The target is an archaeal MoaD/ThiS family protein, one of a group of small sulfur carriers with a ubiquitin-like fold. The site comprised an exposed strand and the helices and loops beside it, approached by an antibody Fv.

Target sequence: MLVKVRAFAQFREILGKEMDMNIPEGSTVLSLLRSIGASSPAFREQAFAGSGGPNDYILLMINRKRIDPLNDLSILLNEGDELAIFPPVAGG

Starting Fv: VH: EVQLVESGGGLVQPGGSLRLSCAASGFTNTNLAVHWVRQAPGKGLEWVARIHPKQQIMRYADSVKGRFTISADTSKNTAYLQMNSLRAEDTAVYYCARNVEVDGEEVDAMGYWGQGTLVTVSS VL: DIQMTQSPSSLSASVGDRVTITCRASQDLYLSGRNRLAWYQQKPGKAPKLLIYWASSLHSGVPSRFSGSGSGTDFTLTISSLQPEDFATYYCQQNKTAPLTFGQGTKVEIK

Structure prediction before any mutation:
Amino acid sequence: MLVKVRAFAQFREILGKEMDMNIPEGSTVLSLLRSIGASSPAFREQAFAGSGGPNDYILLMINRKRIDPLNDLSILLNEGDELAIFPPVAGG
Amino acid sequence: EVQLVESGGGLVQPGGSLRLSCAASGFTNTNLAVHWVRQAPGKGLEWVARIHPKQQIMRYADSVKGRFTISADTSKNTAYLQMNSLRAEDTAVYYCARNVEVDGEEVDAMGYWGQGTLVTVSS
Amino acid sequence: DIQMTQSPSSLSASVGDRVTITCRASQDLYLSGRNRLAWYQQKPGKAPKLLIYWASSLHSGVPSRFSGSGSGTDFTLTISSLQPEDFATYYCQQNKTAPLTFGQGTKVEIK
């Protein structure tokens, strides 16, 4: 299934503005983020905690709906979904 | 011996389609990213697209986004470029290229290149 | 997007000359401990050939007369003593972020 990933702020410098991903049926938000980290060590270093899960302060959205990087990583992705990745926001 | 061989170039009318193939052989690491790079006659190099074959992550130049699709079949060690809605400015030699690996690290630098395949888009 | 500007566009030189080609990026190319810049050589009718990666690392099999230097936005390819086989077009390329972009090329010709 085809999904689009858009990066914002400093993640744009690392990942560029957008990428397309062809991922297996049944892929989750977590499996998607791990695939990006496998292709981009810089993203992996900035977006993941030492335990291998995403940092709790990055902002994630699926189709413009905010998700929680600690509790919503098992959400299944669908054909045509768009994931947005933002770095942490100060004060927030 | 490491080789990349492009095929599928030819003459096509504006608005037409072509599918290019890039067959790889002799690579120990078949997961290294594959690029398409084009060169119009008498012009410089222009990056077109990249795929990471294992992760299936694709990137495109703005000039081809929405018209071209890069793909890879790891079982055949082959990458493809599906080119739709072709325009005269797409006329070029198309190279496939692959990243090098240094000390177990993939380097986003194209160390392996095919011979190129000519695509001509003309009325 | 990161633009790459090379200088000069062309130059004439003799065998044995020292040649310097410069490349300027519109954005800093440093990422995860590396300057994400490569240099390529291309001869007419042939595919490009990788010379330098990470701004200064010599690719396997490339003669030691080729060297790269610079960091951030300003980079240099130097050929310390031109040989007959070095007359070609040279391209820099940033590989920090997609879209990956090449400089416009520098043609090195026989004087």

Numbering runs sequentially along each chain; binder residues are marked VH or VL, and the rest belong to the target. All structures and binding effects here were computed, not measured.

In the starting design, which served as the first lead, CDR-H2 lay along the target strand, with VH Gln56 and VH Met58 making backbone hydrogen bonds to Asn22 and Asp20. VH Lys65 and VL Lys96 formed salt bridges with Glu18 and Glu13, respectively.

## Variant 1: CDR-L1

After VL Ser32→Arg, predicted affinity was far lower. The serine had only grazed Ala42 and Glu45. Arginine might have paired with that glutamate, but the complex could no longer be modeled reliably, perhaps for lack of room.

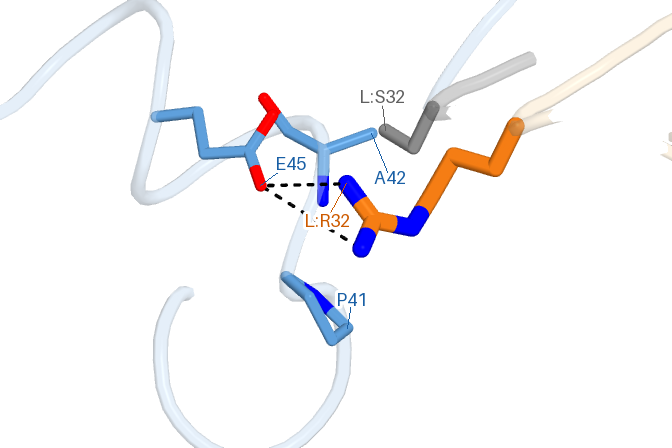
VL Ser32→Arg near Pro41, Ala42 and Glu45, with the old side chain gray, the new one orange and target residues blue. Only one of the repeated predictions is pictured each time, with dashes for its possible hydrogen bonds; some don't hold up in repeat predictions, and the text doesn't count them.

## Variant 2: CDR-L3

The VL Thr97→Asn variant was predicted to bind about as well as the current lead. Threonine had rested against Glu13, whereas asparagine hydrogen-bonded to the backbone of Glu13 and Gly16. VH Arg59 lost its packing against Leu15, possibly offsetting the new bonds, and the substitution was not kept.

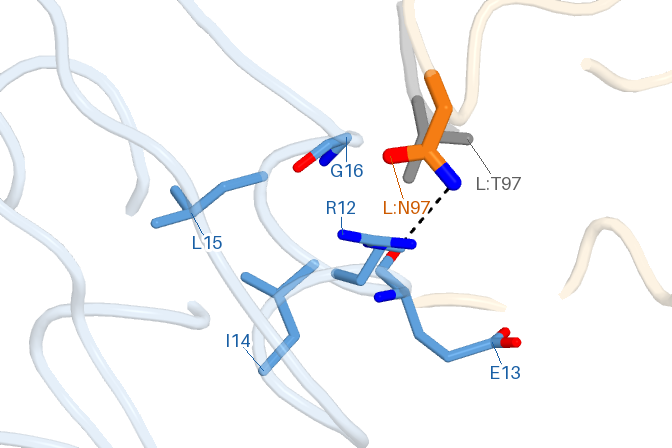
VL Thr97→Asn beside target residues Arg12 to Gly16.

## Variant 3: CDR-H2 and CDR-L3

Judged against the current lead, VH His52→Asp/VL Ala98→Phe greatly improved computed binding. Histidine had simply leaned on Ser39, while aspartate, a good partner for a hydroxyl, hydrogen-bonded to it. Phenylalanine brushed Leu15 as well as the Gly16 that alanine had reached. Neither could be credited alone, and both entered the new lead.

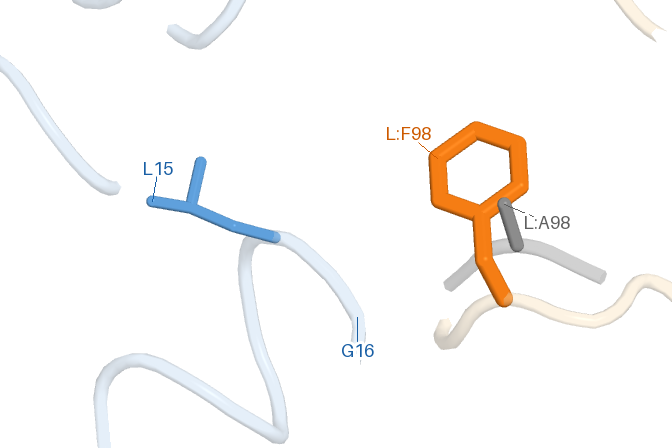
VL Ala98→Phe near Leu15 and Gly16.

## Variant 4: CDR-H2

Modeling suggested that, upon VH Gln55→Tyr, the binder roughly retained its affinity. The ring covered Ser35, Ala38 and Ser39, where glutamine had contacted only Ser39. However, the VH Asp52 hydrogen bond and the contact between VL Leu31 and Ala42 disappeared, plausibly canceling the gain. Glutamine stayed.

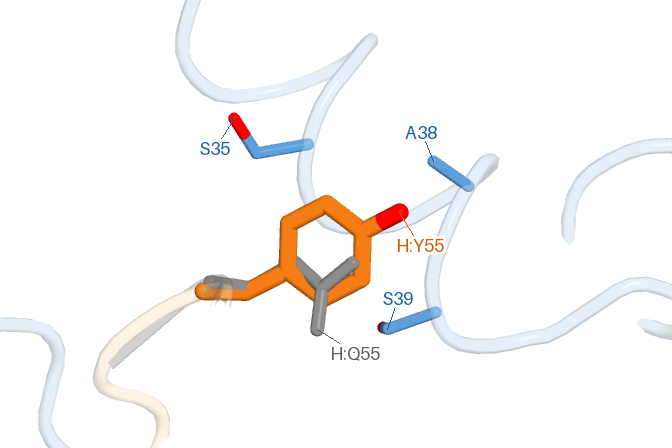
VH Gln55→Tyr beside Ser35, Ala38 and Ser39.

## Variant 5: CDR-H2 and CDR-L1

After VH Ile57→Tyr/VL Leu31→Ile, expected affinity dropped sharply. VH Ile57 had nestled against Met19 and Met21, and VL Leu31 against Ala42. Tyrosine may have been too bulky for the methionine patch, but no dependable model of the complex emerged, and either change could have been responsible.

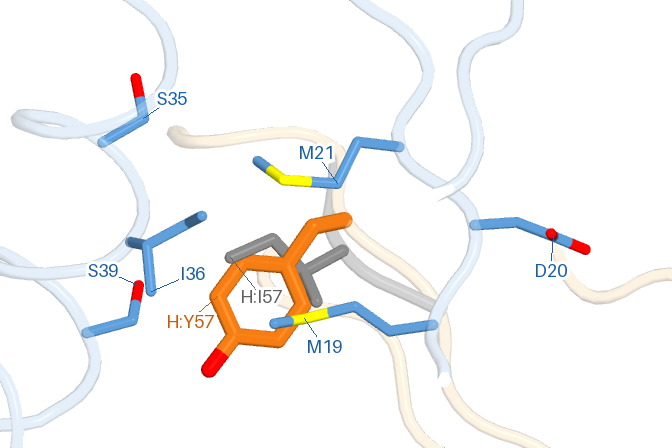
VH Ile57→Tyr near Met19, Met21 and Ile36.

## Variant 6: CDR-H2 and CDR-L1

The VH Arg59→Lys/VL Leu31→Gln variant was predicted to bind far worse. Arginine had hydrogen-bonded to the Leu15 backbone and lain against Met19. Lysine preserves the charge with different hydrogen-bonding geometry, and glutamine put a polar group where leucine had met Ala42. The binding mode became uncertain, leaving both explanations open.

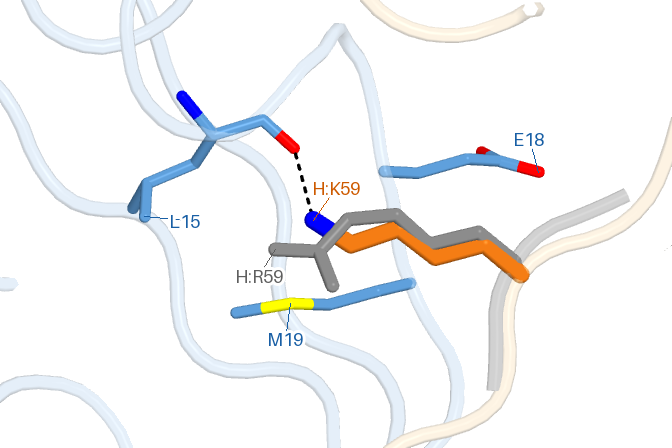
VH Arg59→Lys near Leu15, Glu18 and Met19.

## Variant 7: CDR-H2

Relative to the current lead, VH Gln55→Asn/VH Gln56→His greatly diminished modeled binding. Histidine preserved the backbone bond and packing with Asn22, but the shorter asparagine only skimmed Ser39 and its surroundings. VL Thr97 also lost a hydrogen bond to the Glu13 backbone. Reduced reach at VH 55 was a plausible cause, though it was not tested alone.

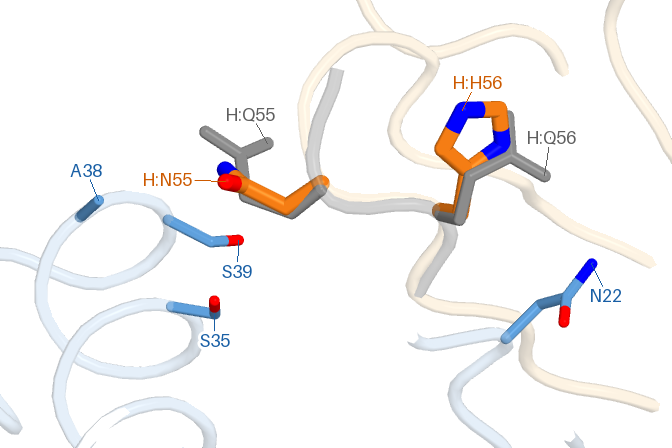
VH Gln55→Asn/VH Gln56→His with Asn22, Ser35, Ala38 and Ser39.

## Variant 8: CDR-L1

Modeling suggested that VL Ser32→Leu cost the binder much of its affinity. Replacing the serine near Ala42 and Glu45 again left the Fv without a well-defined placement. With both a charged and a nonpolar replacement faring badly, the position probably needed something small, whether for clearance or for loop shape.

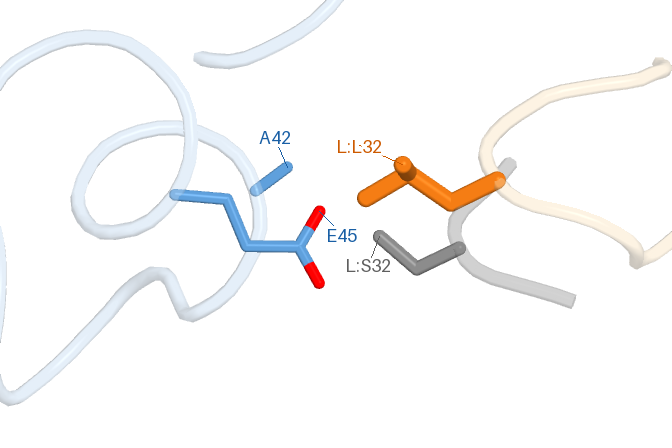
VL Ser32→Leu near Ala42 and Glu45.

## Variant 9: CDR-H2 and CDR-L3

After VH Ile57→Val/VL Thr97→Ser, computed affinity was much lower. Each substitution removed just one methyl group. Valine still reached Met19 and Met21, but serine gave up threonine's packing and backbone bond at Glu13, and VL Leu31 left Ala42. The visible losses lay in VL, although a looser valine fit may have contributed.

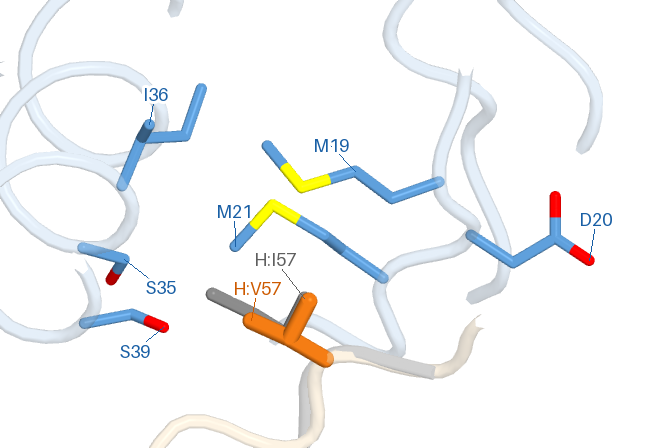
VH Ile57→Val near Met19, Met21 and Ile36.

## Variant 10: CDR-H2 and CDR-L3

The VH Gln56→Tyr/VL Phe98→Asp variant was expected to bind more weakly. Tyrosine kept the Asn22 contacts, as histidine had, consistent with a bond made through the main chain. Aspartate, like phenylalanine, lay just within reach of Leu15 and Gly16, but brought charge near a nonpolar side chain. That mismatch, or the loss of the VH Asp52 bond to Ser39, may have explained the decline.

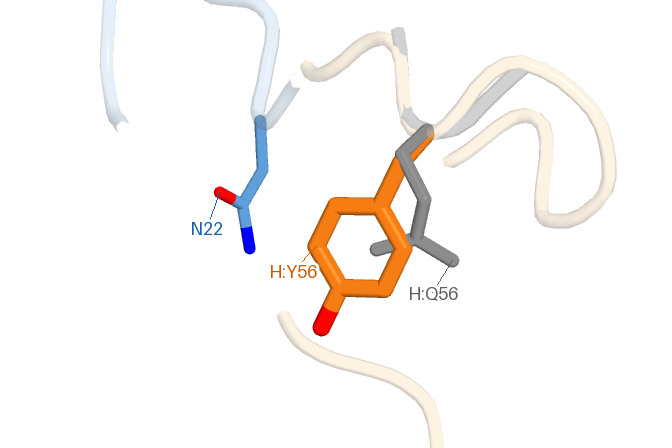
VH Gln56→Tyr beside Asn22.

## Variant 11: CDR-H2 and CDR-L3

Set against the current lead, VH Arg59→His/VL Thr97→Asn improved predicted binding, and both were carried forward. Histidine maintained the Leu15 backbone bond and the Met19 contact, so the long cationic side chain appeared dispensable. Asparagine extended threonine's backbone bonding from Glu13 to Arg12 and Gly16, and VH Gln55 gained a hydrogen bond to Ser35. Since asparagine had been neutral in the starting design, the benefit may have come from histidine, the pairing or the altered background.

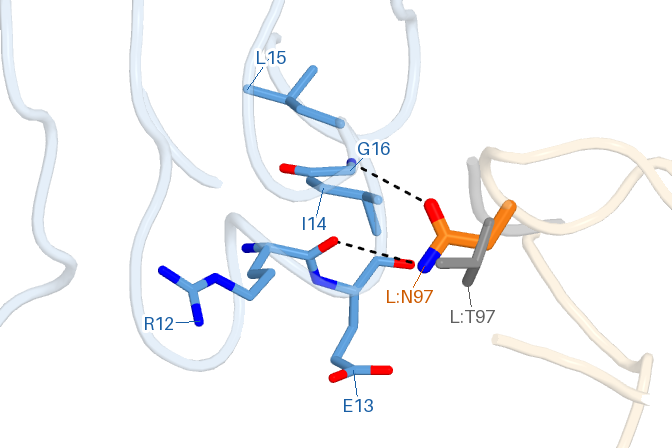
VL Thr97→Asn beside target residues Arg12 to Gly16.

## Variant 12: CDR-H2

Modeling indicated that, upon VH Asp52→Arg, the binder lost a great deal of affinity. The Ser39 hydrogen bond gave way to a glancing contact. VH Gln55 also lost its bond to Ser35, and VH Ile57 its contact with Ile36, as though the long side chain had nudged the loop off the helix.

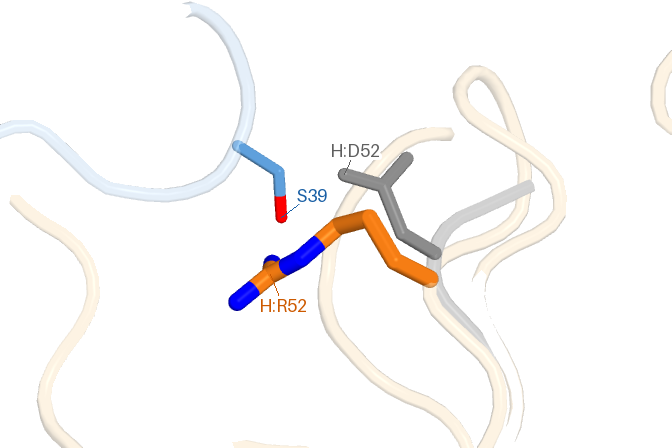
VH Asp52→Arg beside Ser39.

## Variant 13: CDR-H2

After VH Arg50→Tyr/VH Asp52→Asn, predicted affinity fell steeply. Arginine had been marginally in contact with Ser39, and tyrosine made no lasting contact. Asparagine, despite matching aspartate in size, did not keep the Ser39 bond. The VH His59 bond to Leu15 and the VH Ile57 contact with Ile36 also went. The carboxylate may have mattered, or VH Arg50 may have supported the loop.

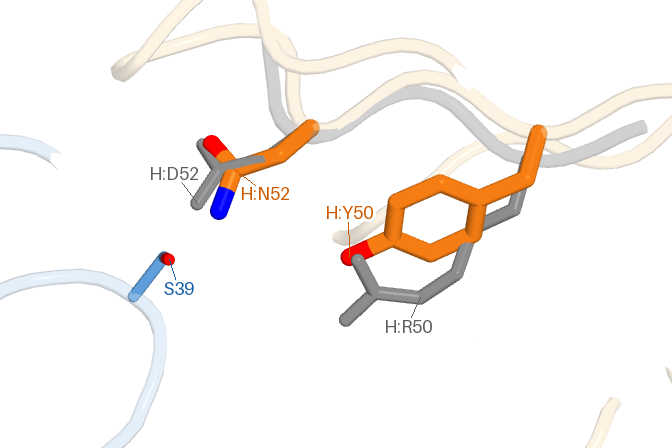
VH Arg50→Tyr/VH Asp52→Asn near Ser39.

## Variant 14: CDR-L3

The VL Pro99→Val variant was predicted to bind better and became the current lead. Proline had made no persistent contact, and valine merely approached Gly16, so the effect was probably indirect. Removing the ring's backbone constraint may have let the loop resettle: VL Phe98 now pressed against Leu15, while VL Asn97 traded its bonds to Arg12 and Gly16 for packing against Ile14 and Gly16.

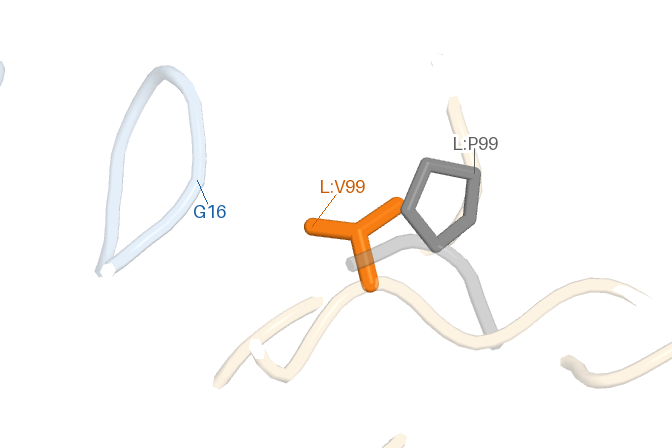
VL Pro99→Val near Gly16.

## Variant 15: CDR-H2

Compared with the current lead, VH Ile57→Asp severely weakened computed binding, and no trustworthy arrangement of the complex was found. Isoleucine had sat among Met19, Met21 and Ile36. A carboxylate there would have had to shed water without finding a charged partner, a likely reason for the loss.

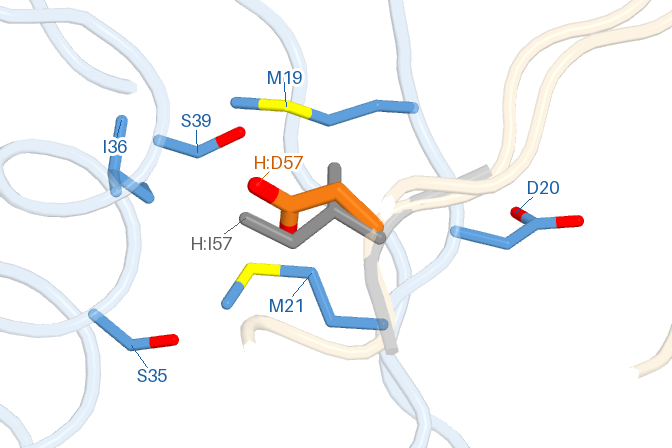
VH Ile57→Asp laid onto the earlier design's pose, near Met19, Met21 and Ile36.

## Variant 16: CDR-H2 and CDR-L3

Modeling suggested that, with VH Gln55→Tyr/VL Phe98→Gly, the binder lost affinity. Glycine abandoned the ring's contacts with Leu15 and Ser40, and the VH Asp52 bond to Ser39 vanished. Tyrosine still covered Ala38 and Ser39 and had been neutral before, but this time it removed a hydrogen bond to Ser35, so both substitutions could have been costly.

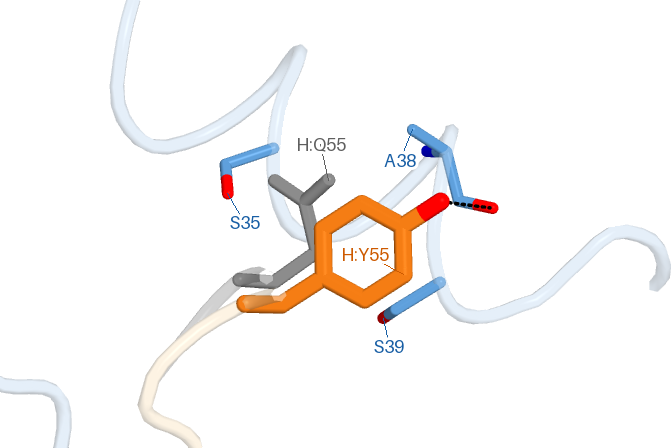
VH Gln55→Tyr beside Ser35, Ala38 and Ser39.

## Variant 17: CDR-H2 and CDR-L3

After VH Asp52→Tyr/VL Asn97→Met, expected affinity was far lower. Tyrosine rested against Ser39 without hydrogen-bonding to it, and methionine lay against Arg12 and Glu13 instead of Ile14 and Gly16. VH Gln55 lost its Ser35 bond and VL Leu31 left Ile14, suggesting that one or both larger side chains had disturbed the fit.

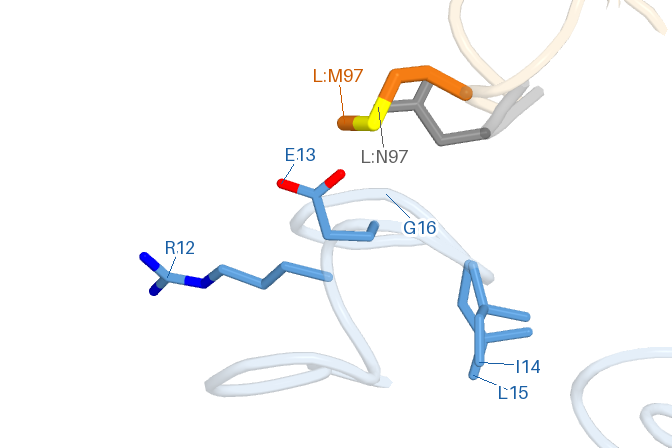
VL Asn97→Met beside target residues Arg12 to Gly16.

## The resulting design

Variant 14 was the best overall, combining VH His52→Asp/VH Arg59→His with VL Thr97→Asn/VL Ala98→Phe/VL Pro99→Val. It was predicted to bind far better than the starting Fv, through a confidently modeled interface.

Final Fv: VH: EVQLVESGGGLVQPGGSLRLSCAASGFTNTNLAVHWVRQAPGKGLEWVARIDPKQQIMHYADSVKGRFTISADTSKNTAYLQMNSLRAEDTAVYYCARNVEVDGEEVDAMGYWGQGTLVTVSS VL: DIQMTQSPSSLSASVGDRVTITCRASQDLYLSGRNRLAWYQQKPGKAPKLLIYWASSLHSGVPSRFSGSGSGTDFTLTISSLQPEDFATYYCQQNKNFVLTFGQGTKVEIK

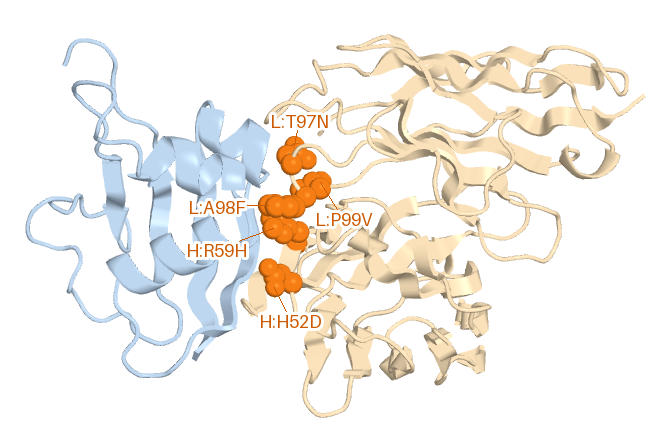
The final complex, with the target pale blue, the binder pale orange and side chains that differ from the start as orange spheres.

The predictions favored a CDR-H2 whose backbone paired with Asp20 and Asn22 through VH 58 and 56, with isoleucine at VH 57 against Met19, Met21 and Ile36. The neighboring helix suited hydrogen-bonding side chains of the right length: aspartate at VH 52 for Ser39 and glutamine at VH 55 for Ser35. Histidine at VH 59 supplied a bond to the Leu15 backbone.

In VL, the models favored leucine at 31 against Ile14 and Ala42, asparagine at 97 against Ile14 and Gly16, a large nonpolar ring at 98 against Leu15 and Ser40, and valine over proline at 99. The clearest things to avoid, each tested alone, were larger side chains at VL 32, arginine at VH 52 and a negative charge at VH 57.